# Fitting a helical minibinder to an HxlR family regulator

A tryptophan sat at one end of the binding site on this target, an HxlR family transcriptional regulator from Actinoplanes. Beyond it lay a patch of leucines and isoleucines, bordered by charged side chains and a short polar loop. The starting design was a minibinder of 66 residues with two helices. All structures and changes in binding described here were predicted by computation, not observed in experiments.

Target sequence: MAVTTKELCSVRRDVLGHVGGKWSSLVLILLETGPRRYSEIHRSSQINQRMLTLSLHQLERDGLVARSAGNTDYELTEAGRSLVEVIKSLISWTDRHYDHIVVSRDRHATATSNASAMSAGRDNSAM

Starting binder: SERRERLEEIADQLAFIRLILMSRLMRLDRAGDDSPATRRRRRRLKRAYRSAAGQHDEVDPELDAL

The two are predicted to dock like this:
């Protein structure tokens, strides 16, 4: 049975959302050092219980997290471990470019303010 | 409500801060460097993480083990 274009985009969007999602990414990274019980993830993450339960459910649905033997612990699957490396690489990228981004934001904010002030001043004096 | 939206935005920002700090901690843990400078950086990161998580005086054995 053929998968629709909308379904393919939705799956990819959901997976990409885990990379950019604060709760899903934090849960995945916390599991990098080994299996953890729900209460341990909750304690370390401080994600509210409703959102943590939803995030774990979504990660299980997508095959990134699984229950370990005895069905008590959550652990990364092989796909989950691979995705954690992607998330960490993205965070490393932001660390490398942080100063550039901050400077760029300051220049943009200053240019926006100066353009507004110049527009008002240009009408009164510079024109 | 507007107050609820502000609180949700703050919680969102703190969650991203926790994500960034934990990623840095995991990178240091994997590197296995025991230098004094790395130990100081690890302690600073753990302290920052606890602050962002609201765990100022809480015991978190999983975090402590990093």
């Amino acid at each position: 049975m053929a998968v629709t274009t909308k379904e393919l985009c939705s799956v990819r969007r959901d997976v990409l959302g885990h990379v950019g999602g604060k709760w899903s990414s934090l849960v995945l990274i916390l599991l990098e050092t080994g299996p953890r019980r729900y209460s341990e993830i909750h304690r370390s993450s401080q994600i509210n219980q409703r959102m943590l339960t939803l995030s774990l459910h979504q990660l299980e649905r997508d095959g990134l997290v699984a229950r370990s033997a005895g069905n008590t612990d959550y652990e990364l699957t092989e796909a989950g471990r691979s995705l954690v490396e992607v998330i960490k690489s993205l965070i490393s990228w932001t660390d490398r470019h942080y100063d550039h981004i901050v400077v760029s934001r300051d220049r943009h904010a200053t240019a926006t303010s100066n353009a507004s002030a110049m527009s008002a001043g240009r009408d009164n004096s510079a024109m | 409500s507007e107050r609820r939206e502000r609180l949700e935005e703050i919680a969102d920002q703190l969650a991203f801060i926790r994500l960034i700090l934990m990623s840095r901690l995991m990178r240091l843990d994997r590197a296995g460097d025991d230098s004094p400078a790395t130990r100081r950086r690890r302690r600073r990161l753990k302290r920052a993480y606890r602050s962002a998580a609201g765990q100022h005086d809480e015991v978190d054995p999983e975090l402590d083990a990093l």

The binder's first helix laid L19, M22 and M26 across the hydrophobic patch, which included target L26, I29, L30 and I91. Its second helix ran past target S44, S45 and Q46. Each variant was made from the best design so far and compared with it.

## The charged rim and the polar loop

The first variant combined R30K and L66F. Binder R30 had formed salt bridges with target E32 and E85 while lying near the like-charged K88, and binder L66 had grazed target T33. With these changes, the complex was predicted to form far less readily, and the starting design was kept. No reliable pose emerged. Lysine preserves the charge of arginine and phenylalanine adds bulk to leucine, but neither change could be singled out as the cause.

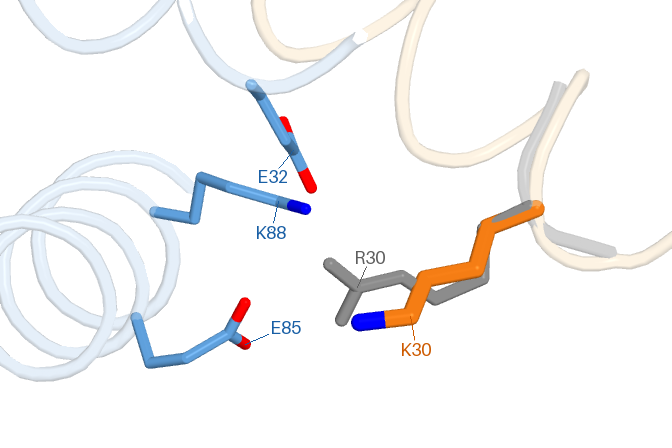
R30K laid onto the earlier design's pose near target E32, E85 and K88, with the old side chain gray, the new one orange and target residues blue. Throughout, dashed lines are the polar contacts of just the one model drawn; the text goes by what most predictions agree on, which may be fewer bonds.

Next came E9A and A53V. Binder E9 had no lasting contact with the target, while A53 rested against target Q46. Edited this way, the binder was predicted to bind more strongly, and both changes were carried forward. V53 still met target Q46, but the pose shifted. Binder R18 gained packing on target W23 and a hydrogen bond to the Q46 backbone, and binder L19 reached target I29. Binder D12 and F16 lost their contacts with target K22. The larger valine may have encouraged this seating, although a contribution from E9A could not be excluded.

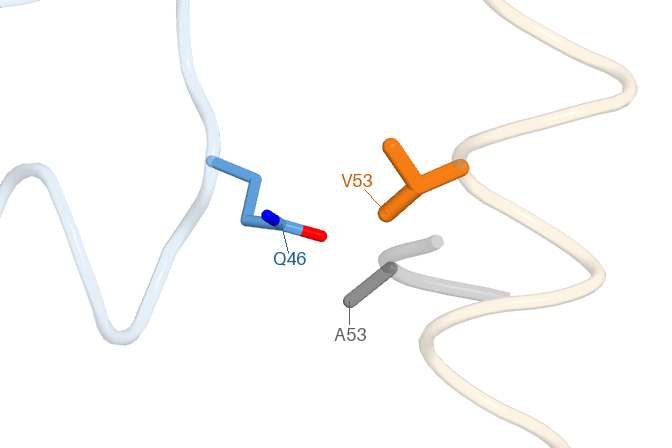
A53V beside target Q46.

## The hydrophobic patch and its neighbors

A15T, M26R and Q55R followed. Binder A15 had leaned on target K22, and M26 had covered target I29, L30 and T33. In the shifted pose, binder Q55 had no persistent partner. The changes were expected to weaken binding greatly and were dropped. The binder could not be placed with confidence. A charge over the hydrophobic patch was a plausible cause, as was a branched threonine, which suits helices less well than alanine.

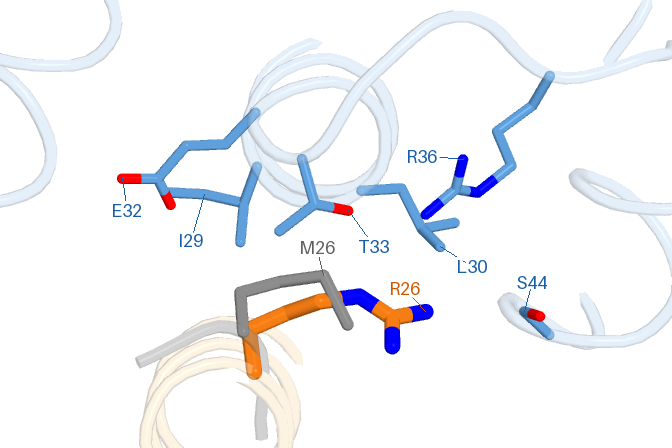
M26R with target I29, L30, E32, T33, R36 and S44.

Another variant paired F16Y with Y49A. Binder F16 had touched target T94, while Y49 lay against target S45 and hydrogen-bonded to its backbone. This variant was predicted to bind far more weakly than the best design so far, and it was set aside. Its pose was uncertain. Alanine offers neither the ring nor the hydroxyl of tyrosine, so the hold on the loop may have suffered, though F16Y was not tested alone.

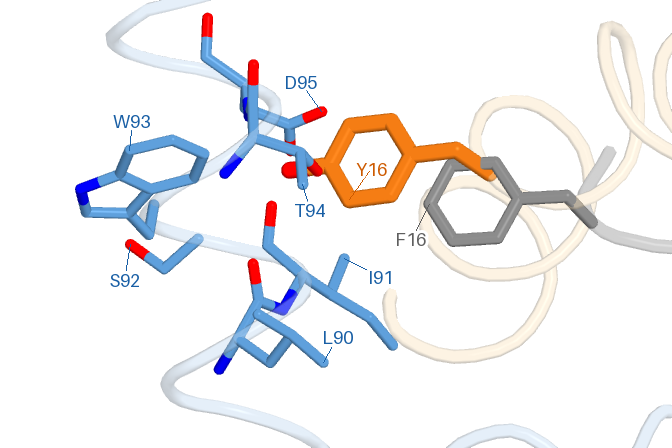
F16Y laid onto the earlier design's pose, near target L90 through D95.

M26R then returned alongside H56Q. Binder M26 had rested on target I29, L30 and T33, and H56 on target W23. The prediction was a regression from the best design so far, so neither change was kept. Both new side chains retained their predecessors' partners, and binder D12 regained its salt bridge with target K22. However, binder R26 brought a positive charge close to target R36. Repulsion, together with the cost of holding a charge against hydrocarbon, probably outweighed the recovered bridge.

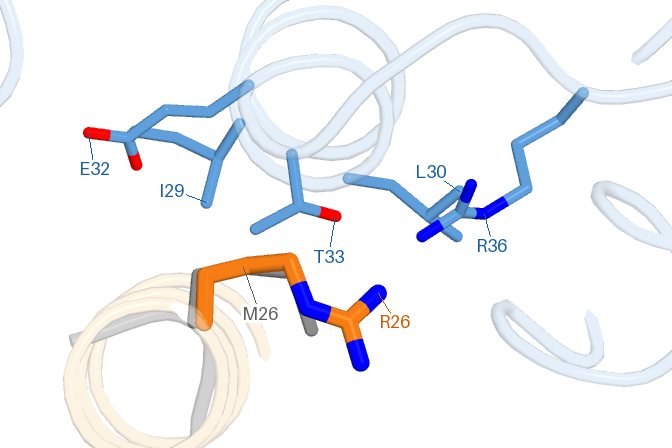
M26R with target I29, L30, E32, T33 and R36.

S23R, R24N and M26Y altered a short stretch of the first helix. Binder S23 had only brushed target I29, K88 and I91, R24 had skimmed target D95, and M26 had sat on the patch. After these changes, the modelled complex formed far less readily, and the variant was discarded. No dependable placement was found. Arginine and tyrosine may have crowded a closely fitted surface, and asparagine may have made the helix less stable.

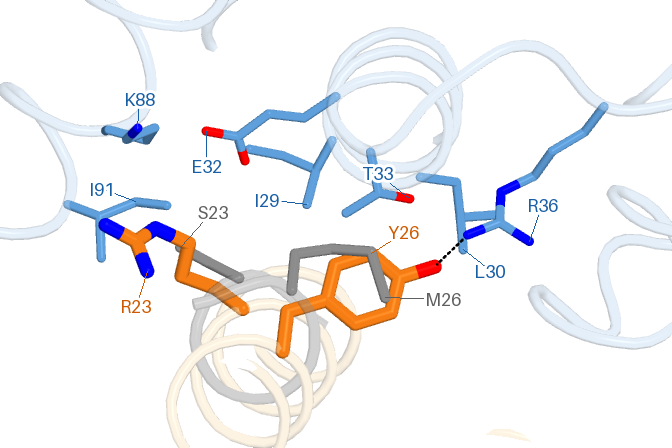
M26Y and S23R with target I29, L30, E32, T33, R36, K88 and I91.

A15Q and V53Y enlarged two small binder residues, which had touched target K22 and Q46 respectively. So edited, the binder was expected to bind much less strongly, and A15 and V53 stayed. The prediction did not settle on a trustworthy pose. One or both positions may have had little spare room. Valine had been accommodated at binder position 53, but a tyrosine ring demands much more space.

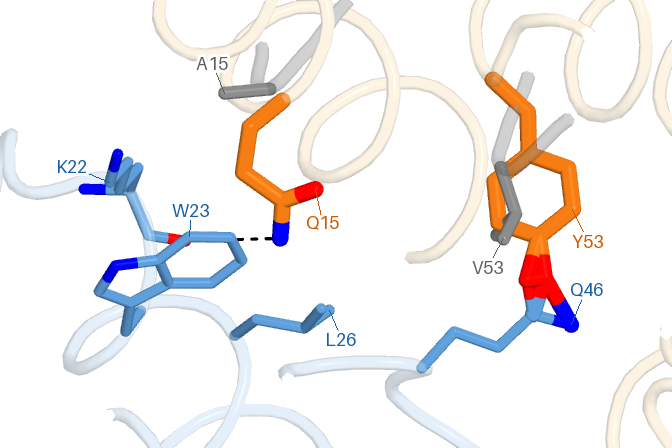
A15Q and V53Y with target K22, W23, L26 and Q46.

S23I came with R50G. Binder S23 had lightly touched target I29, K88 and I91, and R50 had just reached target Q46. The pair was expected to weaken binding and was not retained. Binder I23 packed against target I29 and I91, and binder F16 and I20 also met I91. Meanwhile, binder L19 lost target I91 and binder M22 lost target I29, so new packing came at the expense of old. Binder G50 made no stable contact, and glycine may also have loosened the second helix.

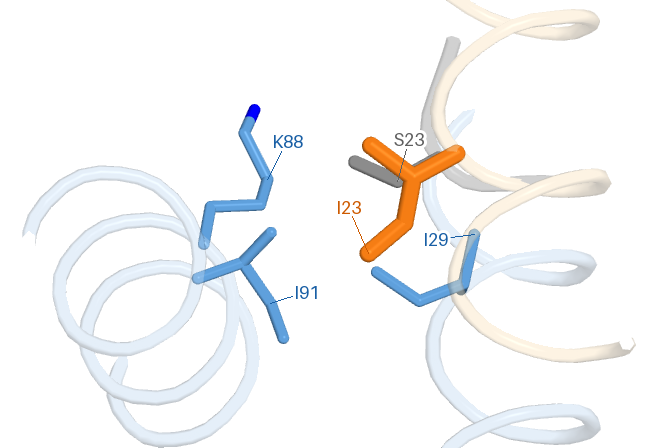
S23I with target I29, K88 and I91.

The next variant carried L19M, Y49F and R50T. Binder L19 had nestled against target S25, I29 and I91. Binder Y49 had packed and hydrogen-bonded at target S45, and R50 had grazed target Q46. This variant was predicted to show far weaker binding than the best design so far, and it went no further. It yielded no convincing pose. Even conservative changes can remove something useful: phenylalanine lacks the hydroxyl of tyrosine, and methionine lacks the compact branching of leucine. Their effects could not be separated from that of R50T.

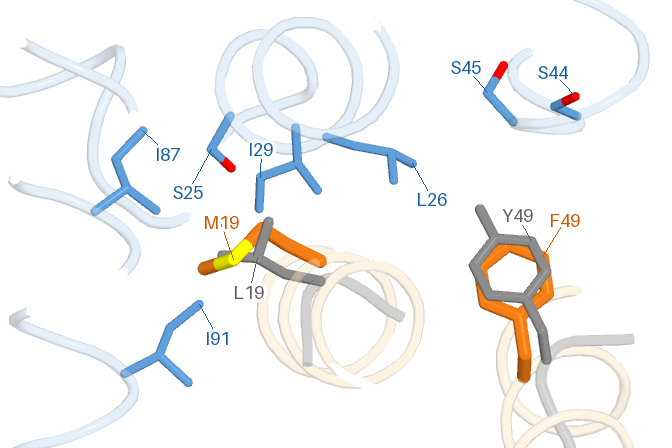
L19M and Y49F with target S25, L26, I29, S44, S45, I87 and I91.

## The ends of the binding face

A11D, R30L and D57N were tried together. Binder A11 and D57 had no regular target partners. Binder R30 had packed against target E32 and formed a salt bridge with it, while remaining near target K88. The computed result was an improvement on the best design so far, and all three changes were adopted. Binder D11 formed a salt bridge with target K22, L30 packed on target E32 and T33, and N57 stayed clear of the target. The gain may have come from pairing the lysine, from removing a positive charge near target K88, or both. The design could evidently do without a salt bridge from position 30.

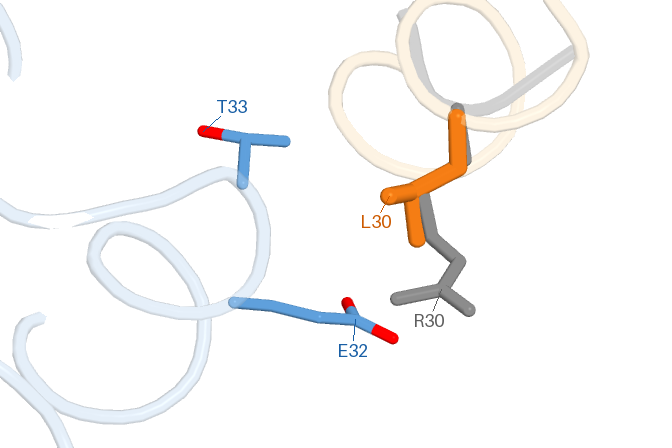
R30L beside target E32 and T33.

R27D and D29E came next. Binder R27 had no enduring contact at this stage, and D29 had only skimmed target T33. With these changes, the complex was predicted to form more readily, and both were carried forward. Binder D27 formed a salt bridge with target K88, despite lying near the like-charged E32. Binder E29 packed on target T33 and paired with target R36, probably because glutamate reaches farther than aspartate. Both acids thus found a positive partner on the rim.

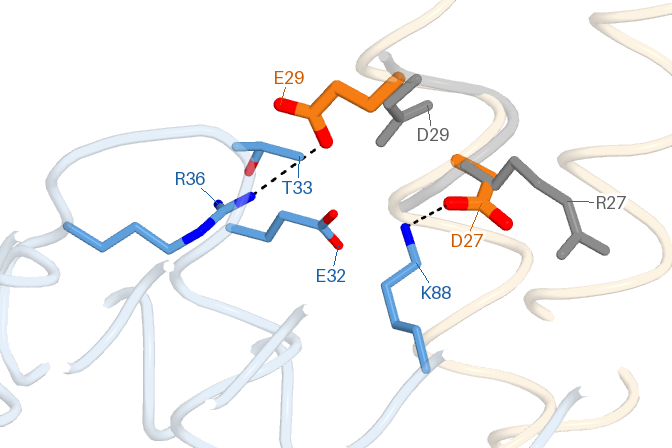
D29E and R27D with target E32, T33, R36 and K88.

E5R and E62Q changed two binder residues that were not then engaging the target. Edited this way, the binder was predicted to bind about as strongly, and the best design so far stood. Neither new side chain found a partner, which probably explained why the altered charges mattered so little.

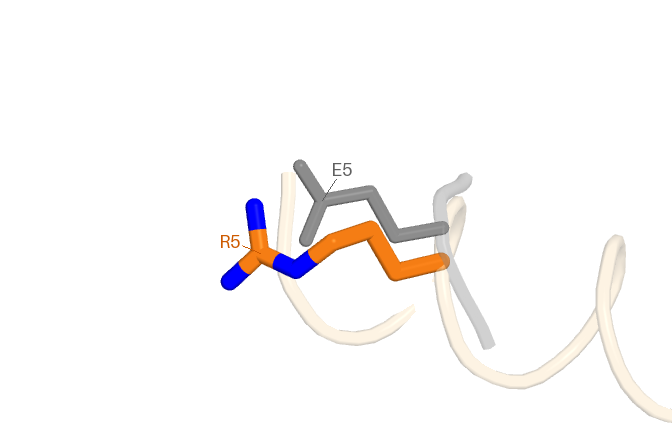
E5R, with no target residue close enough to be drawn.

## Around the tryptophan, the loop and the patch

R18K was paired with Y49V. Binder R18 had lain against target W23 and hydrogen-bonded to the backbone of target S45 and Q46. Binder Y49 had also held target S45. The changes were expected to weaken binding sharply and were rejected. Binder K18 kept only the bond to target S45, V49 lost steady contact, and E29 slipped off target T33. Arginine's flat guanidinium group can lie against a ring and donate hydrogen bonds in several directions, which lysine does poorly. Valine was presumably too short to reach the loop.

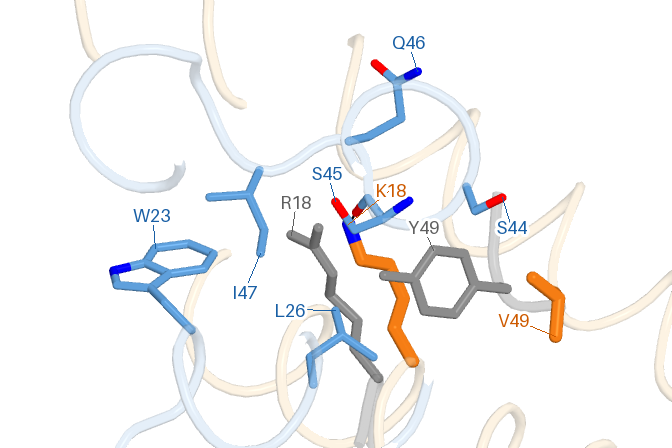
R18K and Y49V with target W23, L26, S44, S45, Q46 and I47.

M22W and S23D followed. Binder M22 had packed against target L26, I29 and L30, and S23 against target I29. This variant was predicted to bind far more weakly than the best design so far, and it was dropped. Binder W22 kept the methionine's partners, reached target S44 and S45, and hydrogen-bonded to the backbone of target L26. Binder D23 paired with target K88 and touched I91, while binder L19 lost target I29. The contacts alone did not explain so large a decline. The bulky ring may have disturbed the fit, or the aspartate may have been costly to bury.

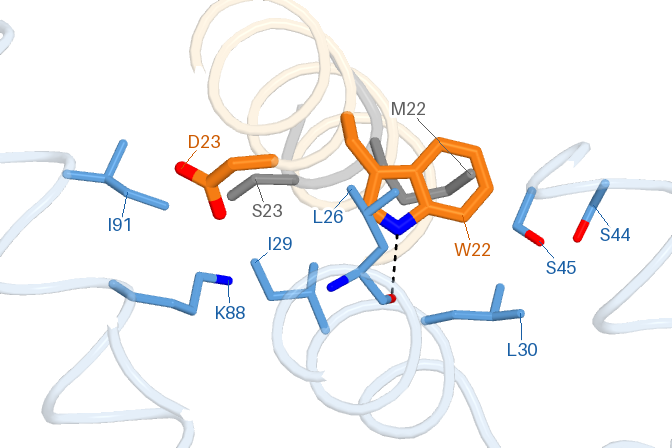
M22W and S23D with target L26, I29, L30, S44, S45, K88 and I91.

E5R was tried again, with S51D. Neither binder E5 nor S51 had held a target residue. The prediction was essentially no change from the best design so far, which was retained. The replacements also stayed out of contact, again suggesting little sensitivity to charge at these positions.

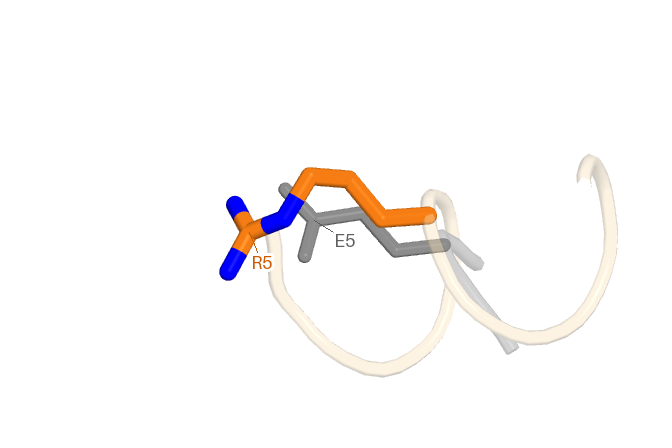
E5R, shown without target residues because none lay close enough.

H56Q reappeared with L63I. Binder H56 had rested on target W23, while L63 had no lasting partner. After these changes, the modelled complex formed about as readily, and neither was adopted. Binder Q56 only grazed target K22 and W23, and I63 remained unengaged. The histidine's contact therefore seemed dispensable. This also pointed to M26R as the likelier cause of the earlier decline with H56Q, although the surrounding design had since changed.

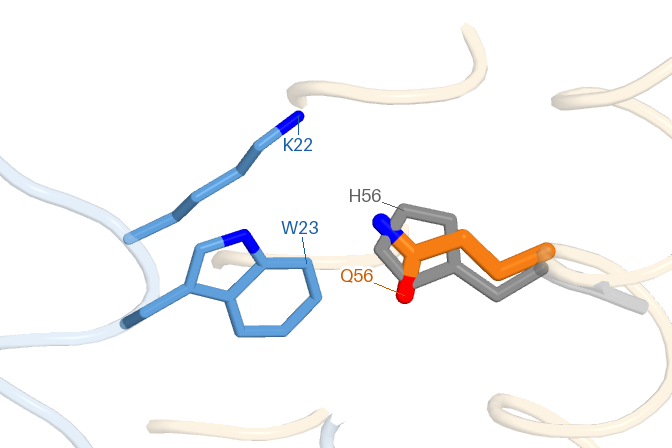
H56Q near target K22 and W23.

D11W, L19Y and M22W introduced three aromatic side chains. Binder D11 had paired with target K22. Binder L19 had contacted target S25, L26, I29 and I91, and M22 had contacted target L26, I29 and L30. So edited, the binder was predicted to bind far less strongly, and the variant was set aside. No credible pose remained. Removing the acid forfeited a salt bridge, and the rings at positions 19 and 22 probably overfilled the space over the patch.

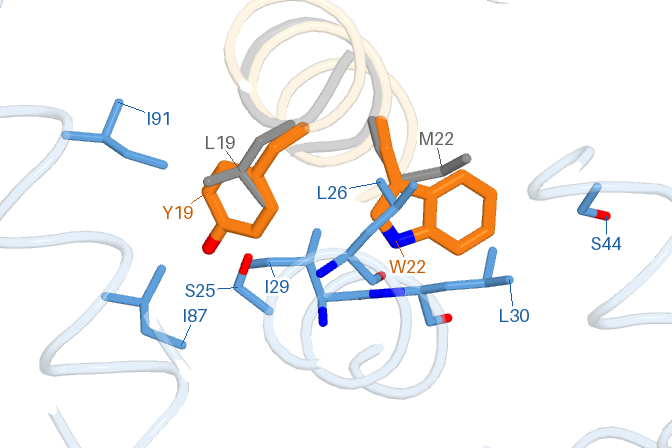
L19Y and M22W laid onto the earlier design's pose, with target S25, L26, I29, L30, S44, I87 and I91.

## What this target wants from a binder

The best design overall carried E9A, A11D, R27D, D29E, R30L, A53V and D57N. It was predicted to bind far better than the starting design, and its interface was modelled with confidence.

Final binder: SERRERLEAIDDQLAFIRLILMSRLMDLELAGDDSPATRRRRRRLKRAYRSAVGQHNEVDPELDAL

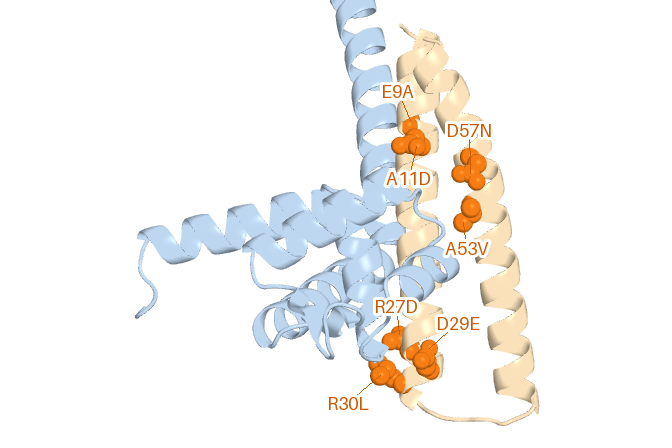
The final complex, with the target pale blue, the binder pale orange and the side chains that differ from the start as orange spheres.

Because changes came in groups, the evidence for any single position was indirect. At the center, the predictions favored aliphatic side chains of moderate size: binder L19, M22 and M26 over target L26, I29, L30 and I91. Small residues suited binder positions 15 and 23, and valine fitted at 53. At the polar loop, the predictions favored binder R18, spanning target W23 and the backbone of S45 and Q46, with binder Y49 also holding target S45.

Around the rim, they favored acids facing the target's positive charges: binder D11 opposite target K22, D27 opposite K88, and E29 opposite R36. Leucine at binder position 30 fitted against target E32 and T33.

The predictions argued against aromatic rings or charges over the hydrophobic patch, especially a positive charge near target R36. They also disfavored enlarging binder A15 or S23, or replacing R18 or Y49. Changes at binder positions 5, 51, 56, 62 and 63 made little predicted difference.